Design review of a nanobody against a DUF2007 domain-containing protein

The starting design is a nanobody (VHH) modelled against helices and an acidic tail of a DUF2007 domain-containing protein from Alphaproteobacteria. Nothing here was measured: every structure and outcome comes from computational prediction.

Target sequence: MKEVLRTNDPVKLSYAQSLLRDADIEPIVLDQGMSSMYGGGLPMIRARIMVIDEDAWRAGELLAELREDEA

Starting nanobody: QVQLVESGGGLVQAGGSLRLSCAASESISSLNILGWFRQAPGPEREFVATISVRSGRLYYRNSVKGRFTISRDNAKNTVYLQMNNMKPEDTAVYYCAALRRSSSNSGTSKFYWGQGTQVTVSS

Residues are numbered sequentially along each chain, with no antibody scheme. The binder's F37, F47, W113 (framework), I33 (CDR1), T50 (CDR2) and F111 (CDR3) cover the target's V11, K12 and Y15, while binder Y59 lies against target L19 and L62. Binder N32, I33, S52 and L99 surround the target's E65, and CDR3 reaches the tail at E68 and D69. Each round makes replacements in the best design so far and is judged against it.

Round 1. The binder receives T50→D and K110→D. T50 rests against the target's Y15 and hydrogen-bonds to it, while K110 has no lasting contact. The pair is predicted to be severely damaging and is dropped. The model cannot place the variant reliably. A carboxylate may be costly to bury beside Y15, though the charge reversal at 110 could also contribute.

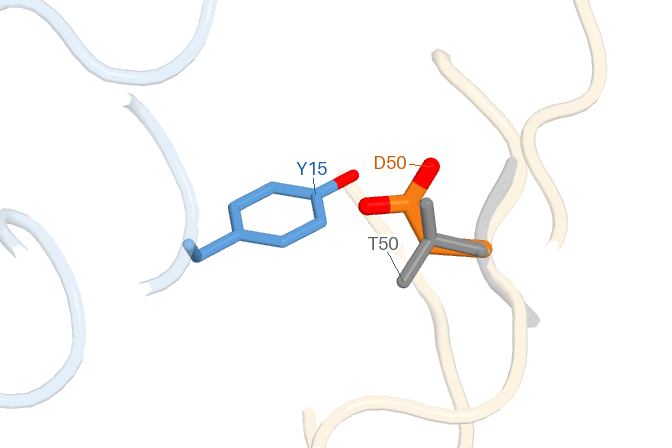
T50→D near target Y15, with the variant laid onto the earlier design's pose; in close-ups the old side chain is gray, the new one orange and target residues blue. These views use one predicted model apiece and draw its polar contacts as dashes; some don't hold up in repeat predictions, and the text doesn't count them.

Round 2. Next come T50→V, G107→Y and K110→T. T50 is the partner of target Y15, G107 grazes target D69, and K110 lies off the interface. This is a much poorer predicted binder, with no dependable pose, and it is discarded. Valine keeps threonine's shape but lacks its hydroxyl, so the lost hydrogen bond is a plausible cause, although the other replacements cannot be cleared.

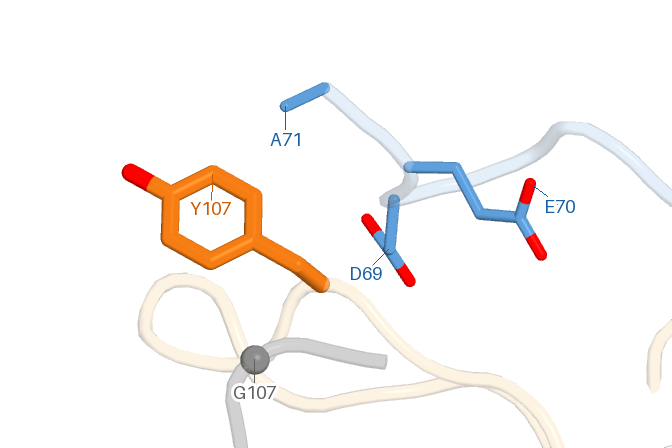
G107→Y beside target D69, E70 and A71.

Round 3. This round combines S52→N, R57→K and F111→L. S52 hydrogen-bonds to the target's E65, R57 makes no regular contact, and F111 sits against target V11, K12 and L66. The prediction is that they are highly damaging, so none is kept. The pose becomes uncertain. Leucine may fill the hydrophobic site less well than a ring, or asparagine may fit badly beside E65.

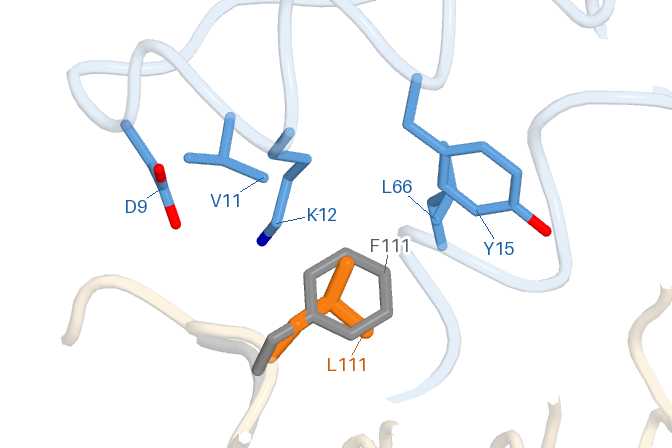
F111→L among target V11, K12, Y15 and L66.

Round 4. N32→K replaces a residue lying against target E65, and S109→Q one that hydrogen-bonds to target K12, partly through the backbone. Both are predicted to be tolerated, without gain, and the starting design stays. K32 forms a salt bridge with target D69 and hydrogen-bonds to the backbone of E65 and R67, but Q109 only brushes the target. At target D22, hydrogen bonds from binder N62 take over from a salt bridge with binder K65. Gains and losses may cancel.

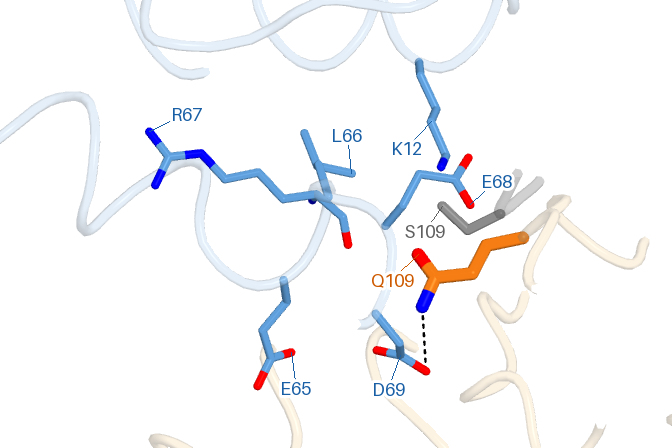
S109→Q near target K12 and the stretch from E65 to D69.

Round 5. S109→Q is now paired with S52→P, changing serines that hydrogen-bond to target K12 and E65, respectively. The variant is an equivalent predicted binder and is not adopted. P52 leans on E65, Q109 bonds to that residue's backbone, and binder F111 loses touch with target L66. The hydroxyl at 52 thus appears dispensable, at least in this combination.

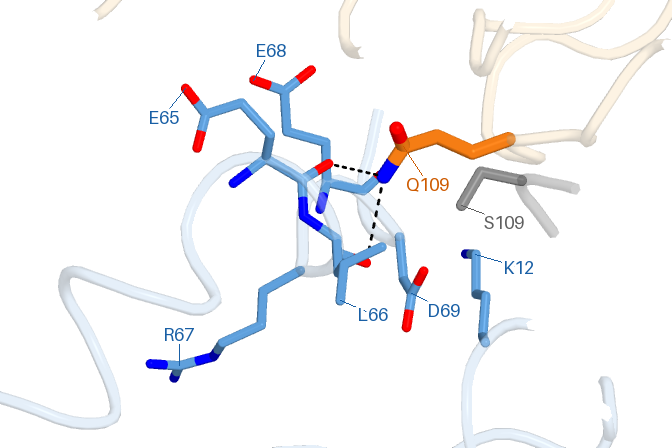
S109→Q, with target K12 and E65 through D69 drawn.

Round 6. N32→G and S109→G remove side chains that meet the target's E65 and K12. The loss is predicted to be tolerated, and the starting design again stays. G32 hardly reaches E65, while G109 retains the backbone hydrogen bond to K12. Neither original side chain seems to contribute much.

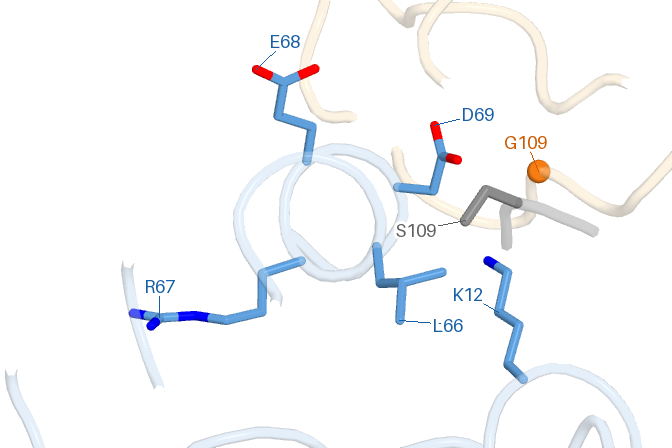
S109→G between target K12 and residues L66 to D69.

Round 7. The replacements are I33→T and F111→N. I33 touches target Y15 and E65, and F111 touches V11, K12 and L66. The result is a poorer predicted binder and is set aside. No trustworthy pose emerges. Both changes put a smaller, polar group in place of a hydrophobic one, which probably covers this part of the target less well.

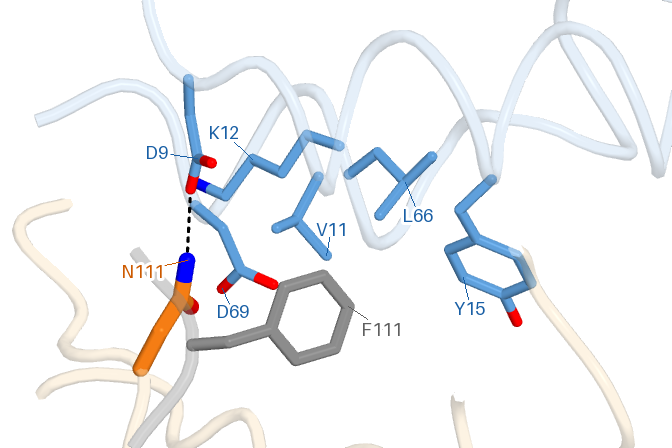
F111→N facing target V11, K12, Y15 and L66.

Round 8. G107→R and T108→I alter neighbours in CDR3, where G107 skims target D69 and T108 lies against E68. The pair is predicted to be advantageous and becomes the best design so far. I108 keeps the contact with E68, while R107 only lightly touches target R67, E68 and D69. The contacts do little to explain the gain, though a positive charge may suit the acidic tail.

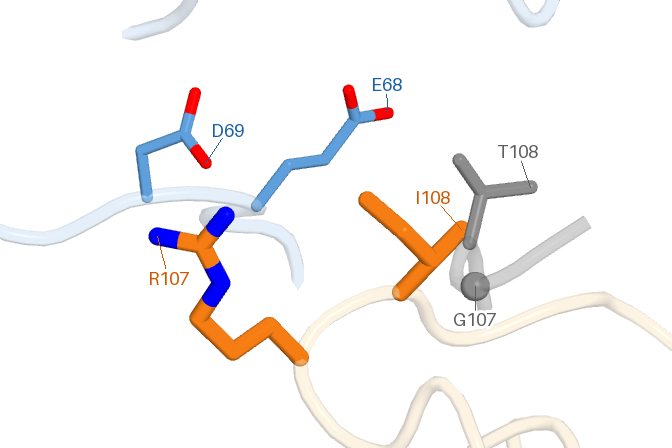
G107→R and T108→I by target E68 and D69, with the old binder laid onto the new pose.

Round 9. S55→R changes a CDR2 residue at the fringe of target E65, and S109→T one whose backbone bonds to target K12. The predicted effect is neutral, and the round 8 design stays. R55 forms a salt bridge with target E61 and rests on A64, and T109 adds a side-chain hydrogen bond to K12. However, binder L99 and I108 slip away from target E65 and E68, which may offset these additions.

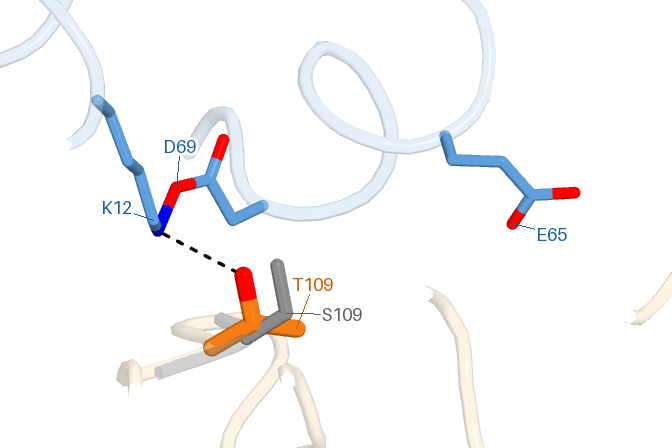
S109→T with target K12, E65 and D69.

Round 10. I33→H and T50→M are tried together. I33 here contacts target E65, and T50 still holds Y15. They make a far poorer predicted binder, which is dropped. The model finds no convincing placement. Methionine is longer than threonine and has no hydroxyl to offer Y15, while histidine brings a polar ring to a position that was aliphatic. Either could be responsible.

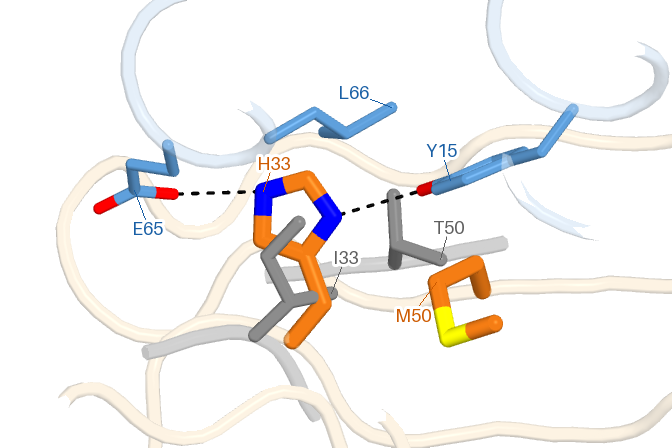
I33→H and T50→M near target Y15, E65 and L66.

Round 11. S52→R and S109→Y enlarge the serines that bond to target E65 and K12. This is predicted to be damaging, and neither is retained. R52 makes a salt bridge with E65 and bonds to the backbone of target L62, but Y109 has only glancing contact with K12 and D69. Binder L99 and I108 also lose their hold on target E65 and E68. The added bulk may disturb the fit by more than the salt bridge repays.

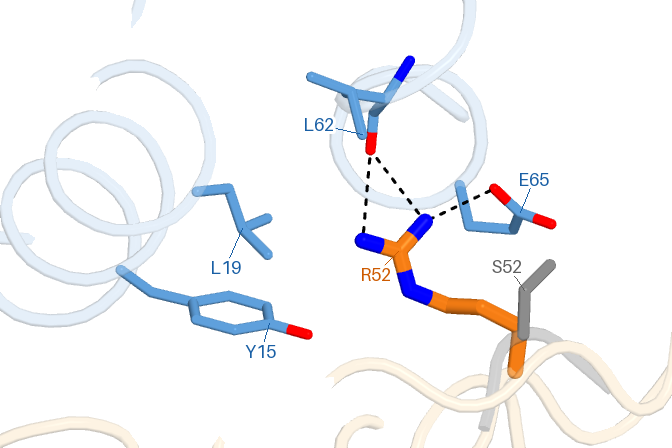
S52→R among target Y15, L19, L62 and E65.

Round 12. N32→L is combined with S55→R. N32 lies against target E65, which S55 only just reaches. The variant is a better predicted binder, and both replacements are carried forward. L32 stays on E65 and R55 pairs with target E61, although binder I108 leaves E68. Leucine may cover the glutamate's aliphatic stem well. Since R55 brought no net gain alongside T109 in round 9, its value may depend on the accompanying replacement.

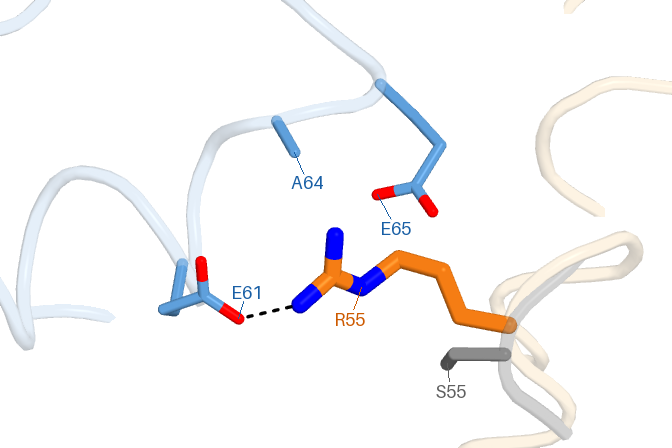
S55→R near target E61, A64 and E65.

Round 13. The replacements are L58→I, S102→D and S109→T. Of the old residues, only S109 engages the target, through hydrogen bonds to K12. The set is predicted to be advantageous and gives the new best design so far. T109 bonds to both K12 and D69, while I58 and D102 stay off the interface. Binder L32 and R101 now engage target E68, and R107 pairs backbone to backbone with E70. A better-held tail is the likely reason, but T109 gave no net gain in round 9, so the other replacements may help indirectly.

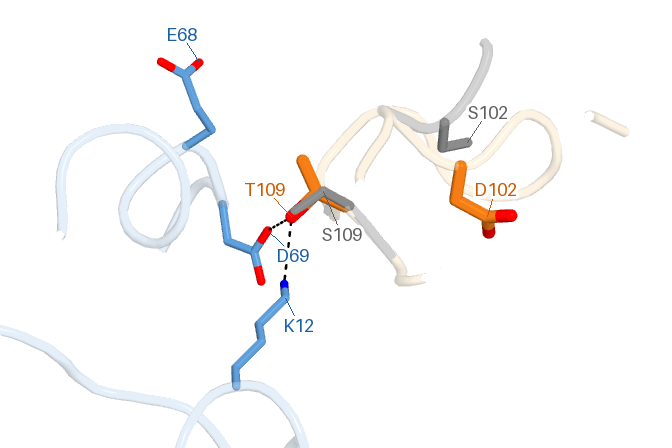
S109→T and S102→D, with target K12, E68 and D69.

Round 14. G56→D changes a residue with no persistent target contact, and I108→S one that now rests on target D69. The pair is predicted to be strongly damaging and is discarded. Neither new residue holds the target, binder R107 loses its backbone bond to E70, and F111 parts from target Y15. Isoleucine's bulk may support CDR3 against the tail. D56 could also strain CDR2 or add unwelcome charge near an acidic surface.

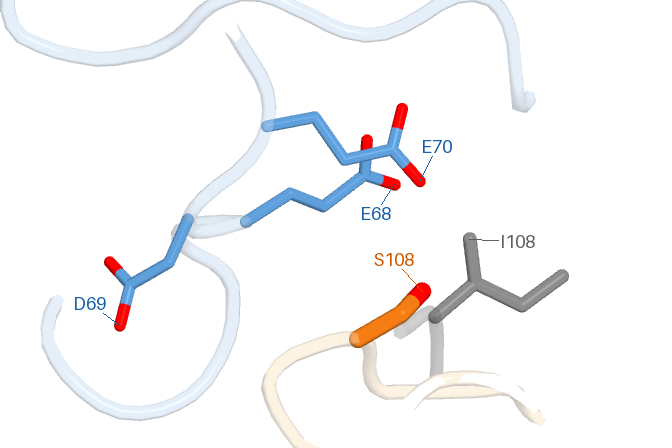
I108→S beside target E68, D69 and E70.

Round 15. S52→T and L99→I both affect target E65, which S52 hydrogen-bonds to and L99 lies against. The outcome is a poorer predicted binder, so the round 13 design stays. T52 touches E65 without the bond, and I99 scarcely reaches it. Binder L32 and R101 release target E68, and the backbone bond of R107 shifts from E70 to D69. Since P52 was tolerated without that E65 bond, branching close to the backbone may be the greater problem.

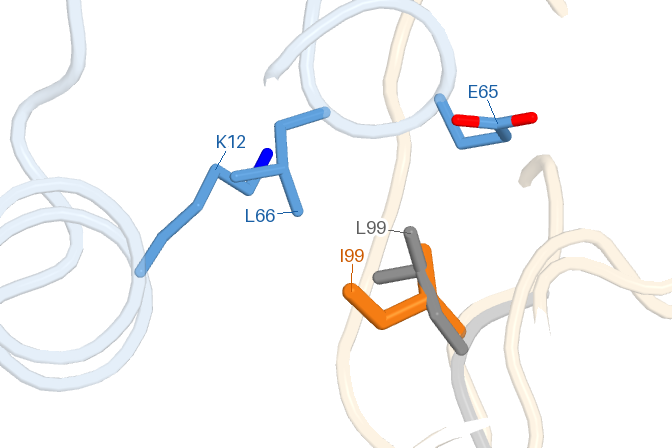
L99→I near target K12, E65 and L66.

Round 16. L32→I and T109→S change residues that contact target E65 and E68, and K12 and D69, respectively. Together they are predicted to be damaging and are not kept. I32 no longer reaches E68, and S109 holds K12 but not D69. Binder I33, R55 and L99 also lose contacts with E65. The exact shapes of leucine and threonine may help secure the tail, though their effects cannot be separated.

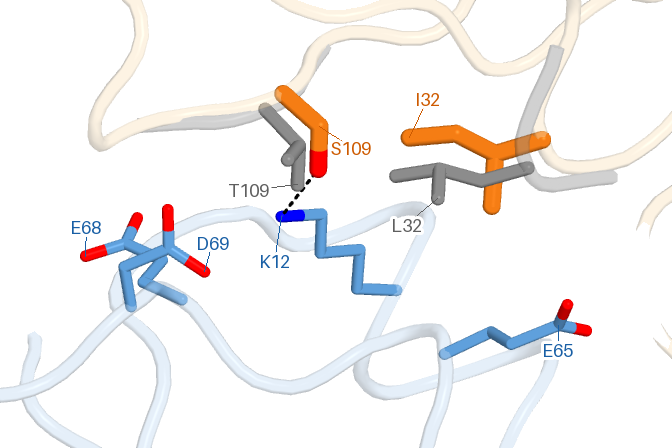
T109→S and L32→I, with target K12, E65, E68 and D69.

The best design overall comes from round 13 and carries N32→L, S55→R, L58→I, S102→D, G107→R, T108→I and S109→T. It is a much better predicted binder than the start, although confidence in its modelled interface is only moderate.

Final nanobody: QVQLVESGGGLVQAGGSLRLSCAASESISSLLILGWFRQAPGPEREFVATISVRRGRIYYRNSVKGRFTISRDNAKNTVYLQMNNMKPEDTAVYYCAALRRDSSNSRITKFYWGQGTQVTVSS

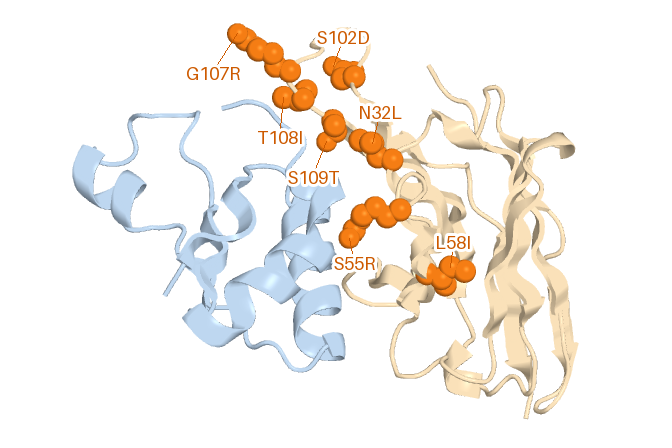
The whole final complex, with the target pale blue, the binder pale orange and side chains that differ from the start as orange spheres.

The predictions favor hydrophobic cover over the target's V11, Y15, L19, L62 and L66, supplied by binder F37, F47, Y59, F111 and W113, with the small hydroxyl-bearing T50 bonding to Y15. Every variant that changed T50, F111 or I33 lost a reliable pose, although each carried other replacements too.

Around the target's E61 and E65, they favor aliphatic L32, I33 and L99 on the binder, a compact residue such as serine at 52, and the long, positive R55. Along the target's E68 to E70, they favor binder R101 for charge pairing, R107 for backbone contact, hydrophobic I108, and T109 linking target K12 to D69.

The predictions argue against shrinking the hydrophobic side chains or making them polar, against bulk at 52 and 109 together, and against assuming that leucine and isoleucine, or serine and threonine, are interchangeable. A new salt bridge to this acidic target does not reliably improve predicted binding when neighbouring contacts are lost.